# Editing a minibinder against a Nudix hydrolase domain

Our target is a Nudix hydrolase domain-containing protein from Actinomycetes.

Target sequence: MTPPIRLRAAAYVIRRGPAPALLVFDHVGMPEAGTQVPAGGIRPGEPPERAVVRETAEETGVTATVVRRLAVEEKPHPDTGLPRRTTFFLLHAPDETPDSWLHQVGGEDGDAGFIFACRFVPLPLDGPLADGQDAWLASADPAWATPGPPSAPAAAKCS

Starting minibinder: MSEFLRRTEEFVRENPDNLDAIMEEIKKLIREHVGDEEQMKRELAGLRELLRELFREAGFSEEEYEKFFLMVKYVMVYSFK

Here is the predicted structure of the unmutated complex.
Amino acid sequence: MTPPIRLRAAAYVIRRGPAPALLVFDHVGMPEAGTQVPAGGIRPGEPPERAVVRETAEETGVTATVVRRLAVEEKPHPDTGLPRRTTFFLLHAPDETPDSWLHQVGGEDGDAGFIFACRFVPLPLDGPLADGQDAWLASADPAWATPGPPSAPAAAKCS
Amino acid sequence: MSEFLRRTEEFVRENPDNLDAIMEEIKKLIREHVGDEEQMKRELAGLRELLRELFREAGFSEEEYEKFFLMVKYVMVYSFK
């Protein structure tokens, strides 16, 4: 049986100000996971815009506002090979959101107990995010493209 | 005991000293035997207890177990979220 494609939403959460900054996080105690943006699965029947807001809040504590959809990426999970389709969104954080904080991932599920070190970093990034997660920043603003040649072998599509 | 947990136990008992191989086998077993998020949650709960006992029997420290399980949790959770 072919496993169903996992539908996900990922968030470029921007805190506005003198210079825009991107919300990223690292897993406390697991540097191997690399620096990431908020993302997670879309529930059956859930609009992707609701999913990305929900996942951002669960993973970082930030209640962000969706600005627009940026891209749709089909790329297998890097560890298990399970098929995934991820919709990337541009969001805004509240202006008062702290520069950095620790967040214990919310929810009652298996992800309880992860601790994320959340922070805002300047754009453009000084290096790539894990699993090519920065690939679509240029779709939000060409000036936000990560310097250097990212390698993203999966076919990418804008919606 | 689920097929996922049974296969995991079998592999760990056959390969008790090789954490890299155990992790790679767990990744394969997730792909082959874990079908949705609700099953993932049940399997993760069972796996936590199973690996704790197996690692203790194999002589790993609690710290080594906790670090390994954190990565397993990461892989399992984010394969389905």

Every structure and binding outcome here comes from computation, and none has been measured.

## Helix 4 and the surface around target Met30 and Phe114

We begin with I30V/Y74K/M76L, and the modelled interface deteriorates. On binder helix 4, Tyr74 lies against target His27, Met30, Ala33 and Phe114 and hydrogen-bonds to Gln36. Lysine keeps only Met30 and Phe114, perhaps because a thin chain cannot cover the same surface as a ring. On helix 2, the shorter Val30 loses target Thr80, while position 76 has no steady contact either way. The binder also shifts, so we cannot apportion blame. The starting design remains our incumbent, the best so far.

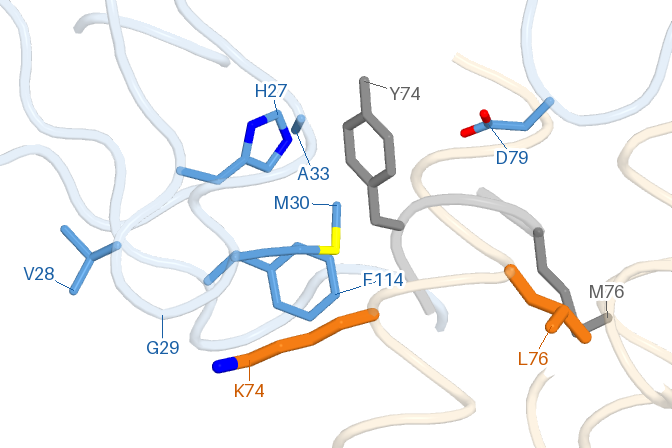
Y74K/M76L near target His27, Met30, Ala33 and Phe114, with old side chains in gray, new ones in orange and target residues in blue. Each close-up shows one of several predicted models, with close polar atoms joined by dashes; a bond that most other predictions lack is treated as absent in the text.

With K27E/Y74Q/F80K, computed binding goes down sharply. The binder can no longer be placed reliably, so we reason from the old contacts. Binder Lys27 forms a salt bridge with target Asp79, which glutamate would probably repel. Binder Phe80 rests against target Arg6 and Leu82, and its ring disappears along with that of Tyr74.

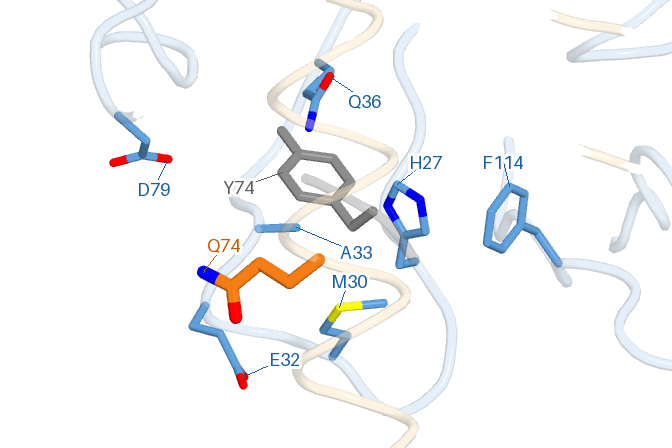
Y74Q with target His27, Met30, Gln36 and Phe114.

The next step, K27R/K73Y/Y74T, is predicted to be severely damaging. Again, there is no trustworthy arrangement to inspect. Arginine preserves the charge at binder position 27, but tyrosine removes it at 73, and threonine is probably too short to reach the partners of Tyr74.

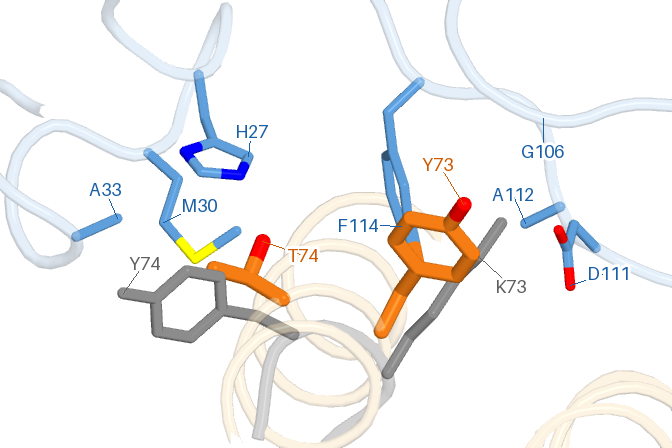
K73Y/Y74T with target His27, Met30, Asp111 and Phe114.

Now take K73Y alone: the design is predicted to bind worse. Binder Lys73 lies along target Asp111 and Phe114 and hydrogen-bonds to the backbone of Ala112. Tyrosine retains only Phe114, and binder Val77 loses touch with Asp111 and Phe114. A flexible, positive side chain seems better suited to this acidic loop. The damage is milder than in the previous step, suggesting that K27R, Y74T or both contribute there.

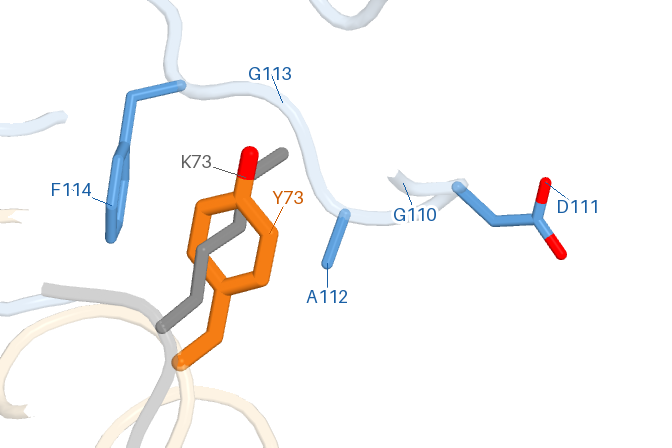
K73Y beside target Asp111, Ala112 and Phe114.

Computed binding also goes down with L70M/S79W. Methionine at binder position 70 meets target Met30 and Phe114, just as leucine does. Further along helix 4, tryptophan leans on target Thr80 but gives up serine's hydrogen bond to it. Despite some new contacts nearby, helix 2 loses its salt bridge to target Asp79 and its hydrogen bond to the Thr80 backbone. Crowding by tryptophan is plausible, though neither edit is tested alone.

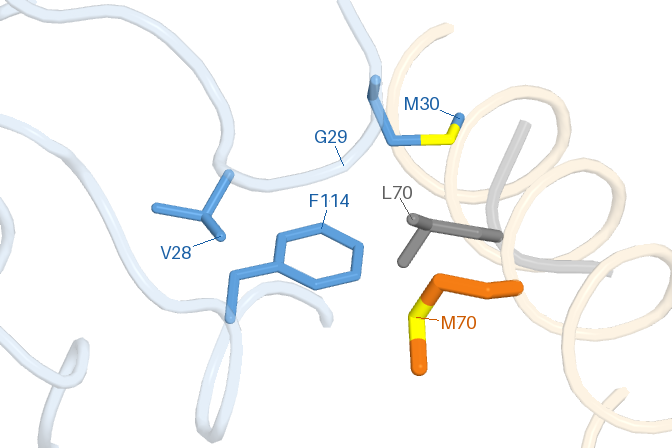
L70M beside target Met30 and Phe114.

## Helix 2 and the binder's C-terminus

With R31Y/A45K/R48K, the modelled interface improves. On binder helix 2, Arg31 hydrogen-bonds to the backbone of target Thr80, whereas tyrosine settles against Pro3, Gly81 and Leu82. That largely nonpolar patch is a reasonable home for a ring. Positions 45 and 48, on helix 3, have no steady contact before or after. We may suspect the tyrosine, but this step does not isolate it. All three edits enter the new incumbent.

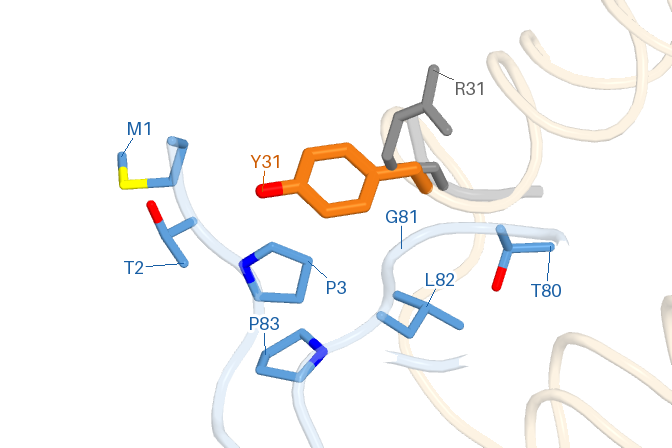
R31Y with target Pro3, Thr80, Gly81 and Leu82.

Against that incumbent, L70I/Y74F/K81T is predicted to be damaging. Binder position 70 still touches target Met30. Phe74, lacking the hydroxyl, loses the hydrogen bond to target Gln36 and the contact with His27. At the binder's C-terminus, Lys81 forms salt bridges with target Glu55 and Glu59 and a backbone hydrogen bond to Arg8, while threonine only grazes its surroundings. Either set of losses could matter.

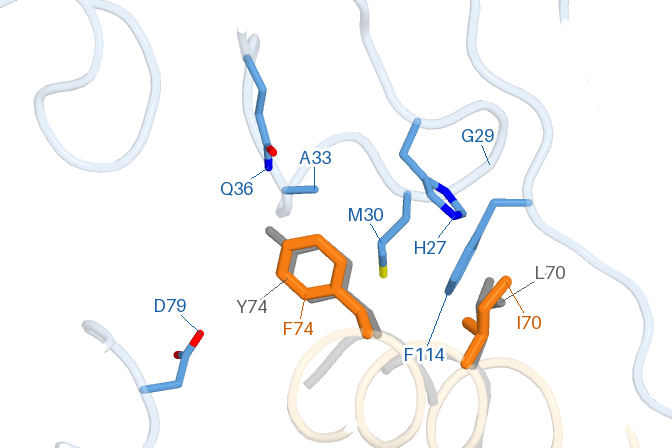
L70I/Y74F with target His27, Met30, Ala33 and Gln36.

Next comes I30Y/K81E, and computed binding goes down. Binder Glu81 keeps the backbone hydrogen bond to target Arg8, but forfeits the salt bridges and brings a negative charge near Glu55. Binder Tyr30 loses isoleucine's contact with target Thr80. The binder shifts, gaining contacts through helix 3 while its Tyr31 leaves target Pro3 and Gly81. Charge repulsion and a poor fit at position 30 are both candidate explanations.

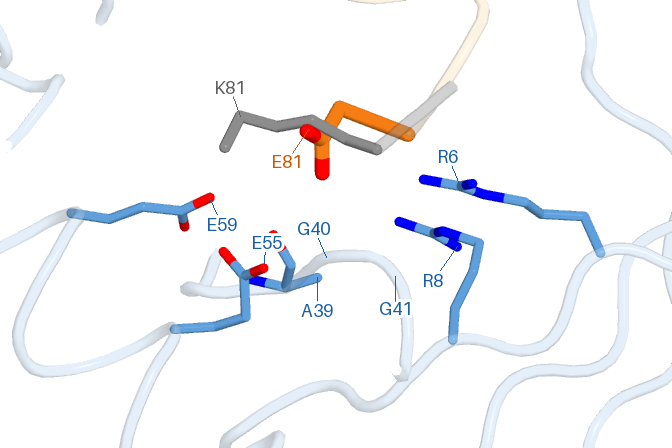
K81E among target Arg6, Arg8, Glu55 and Glu59.

## The periphery and the patch around target Leu82

The pair E14K/F60K is predicted to be advantageous. Neither position, 14 on binder helix 1 or 60 in a loop, has a steady target contact before or after. Binder Ser79 now nestles against target Thr80, but the contacts do not really explain the gain. We carry both lysines forward.

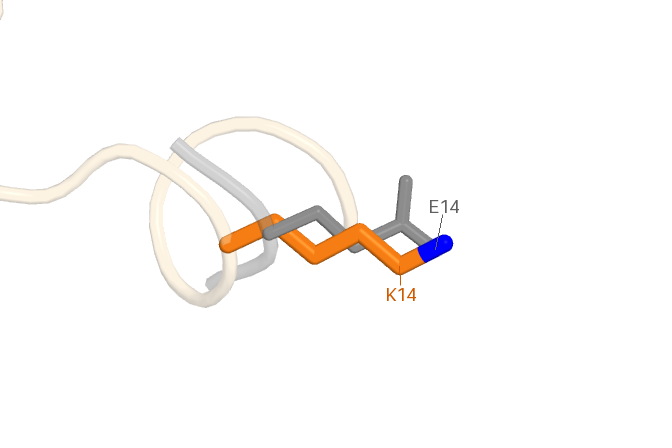
E14K, with no target residue close enough to be drawn.

Restoring two starting residues with Y31R/K45A makes the modelled interface deteriorate. Binder Arg31 hydrogen-bonds to the backbone of target Thr80 and Gly81, in place of the ring's fit against Pro3, Gly81 and Leu82. Binder Ala45 loses only a faint touch on target Asp109. Other contacts come and go, and the two edits remain entangled.

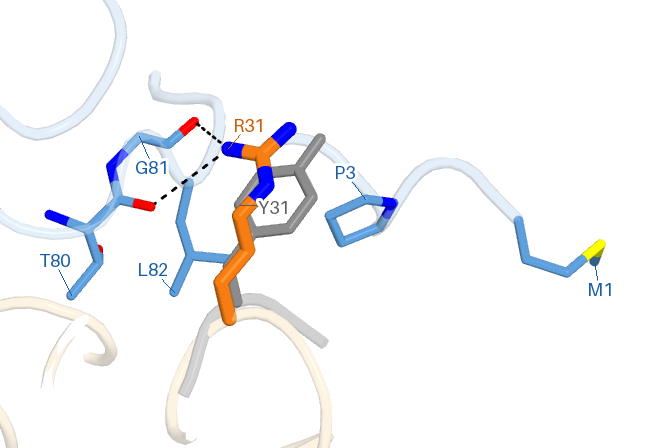
Y31R with target Pro3, Thr80, Gly81 and Leu82.

E32D is predicted to be tolerated, with essentially no change. Neither acid at this helix 2 position holds a target contact, and the charge is conserved, so we keep the incumbent.

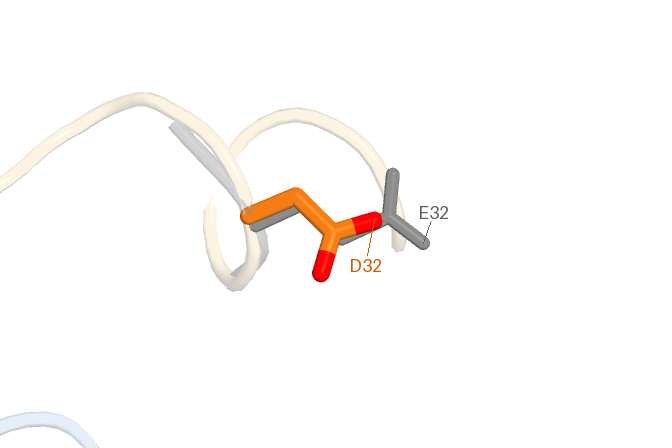
E32D, with no target residue near enough to show.

With Y31R/Y74K/Y78H, the design is predicted to bind far worse. No dependable placement emerges, but we know what is removed. Besides the binder tyrosines at 31 and 74, we lose Tyr78 on helix 4, which touches target His27 and Phe114, hydrogen-bonds to His27, and bonds through its backbone to His77. This step cannot tell us what each replacement costs.

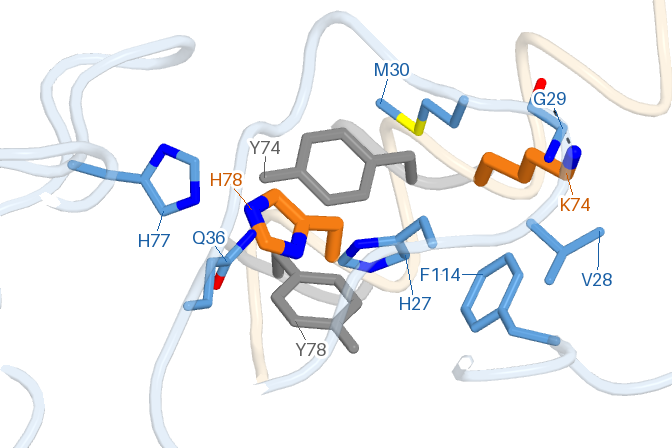
Y74K/Y78H with target His27, Met30, Gln36, His77 and Phe114.

For Y31R on its own, computed binding goes down. Arginine again trades the contacts with target Pro3, Gly81 and Leu82 for a hydrogen bond to the Thr80 backbone. Now we can credit binder Tyr31 itself, probably because covering this patch is worth more than that polar bond.

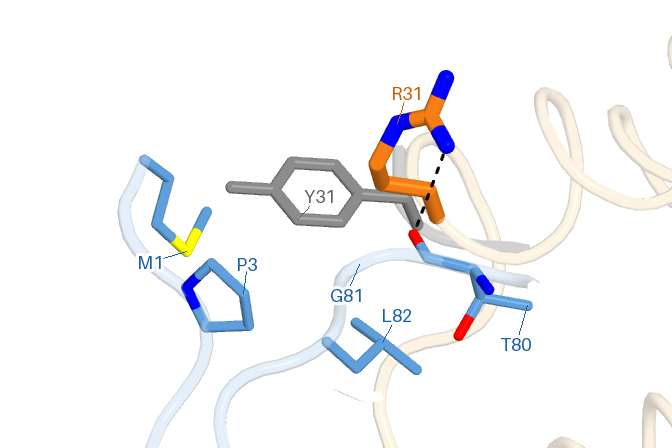
Y31R beside target Pro3, Thr80, Gly81 and Leu82.

## Around target His77 and the Asp111 loop

With Y78S, the modelled interface improves greatly. Binder Ser78 gives up the tyrosine's contacts with target His27 and Phe114, and hydrogen-bonds to His77, previously reached through the binder's backbone. Binder Lys81 gains a backbone hydrogen bond to target Arg6, while some side-chain contact with Arg6 and Thr80 is lost. Perhaps the small residue lets the helix end sit more comfortably, although the contacts alone do not explain so large a gain. Ser78 joins the incumbent.

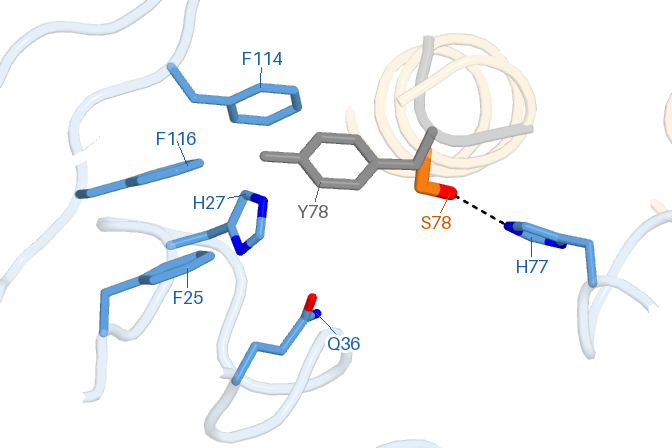
Y78S with target Phe25, His27, His77 and Phe114.

K45M leaves computed binding about level. On binder helix 3, Lys45 only brushes target Asp111, and methionine makes no lasting contact, while binder Lys48 comes to rest against that aspartate. There seems little to lose here, and the incumbent keeps its lysine.

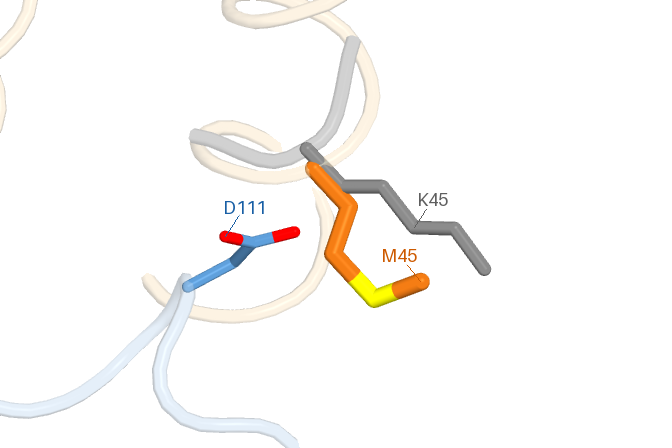
K45M near target Asp111.

V77I is predicted to be tolerated, without a clear gain or loss. Both branched, nonpolar side chains reach from binder helix 4 to target Ala112 and Phe114, so the extra carbon apparently fits but adds little. Val77 stays.

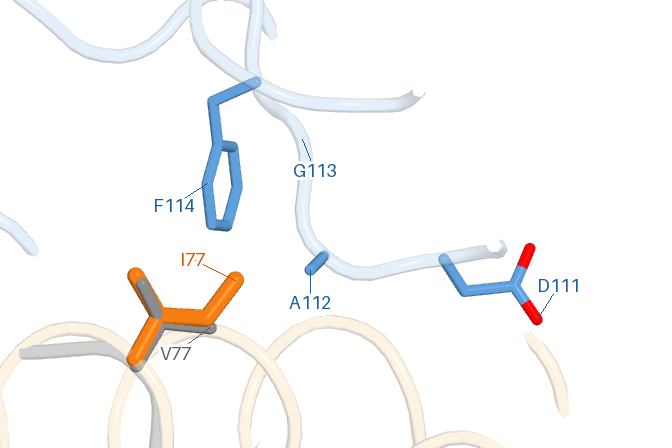
V77I beside target Ala112 and Phe114.

## The interface as a whole

Our best design carries E14K/R31Y/A45K/R48K/F60K/Y78S. It is predicted to bind far better than the start, and its interface is modelled with confidence.

Final sequence: MSEFLRRTEEFVRKNPDNLDAIMEEIKKLIYEHVGDEEQMKRELKGLKELLRELFREAGKSEEEYEKFFLMVKYVMVSSFK

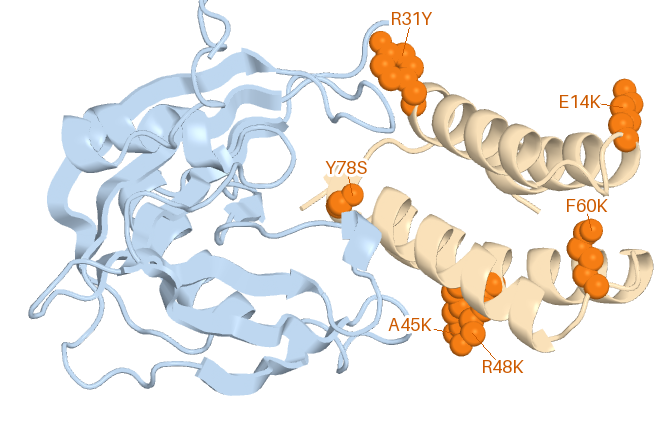
The final complex, with the target in pale blue, the binder in pale orange and side chains that differ from the start as orange spheres.

So what does this target want? The clearest lessons come from single edits. The predictions favor tyrosine at binder position 31, covering target Pro3, Gly81 and Leu82; lysine at 73, along the target's Asp111 loop; and a small, polar serine at 78, bonding to target His77. At binder position 77, either valine or isoleucine serves.

Combined edits give more tentative advice. The predictions favor keeping binder Tyr74, with its ring against target Met30 and Phe114 and its hydrogen bond to Gln36: every design that replaces it fares worse, though always with other edits present. They also favor binder lysines at 27 and 81, facing target Asp79 and Glu59, and binder Ile30 and Ser79 beside target Thr80.

By the same predictions, we should avoid arginine at binder position 31 and tyrosine at 73 or 78, and be wary of acids at 27 or 81 and large rings at 30 or 79.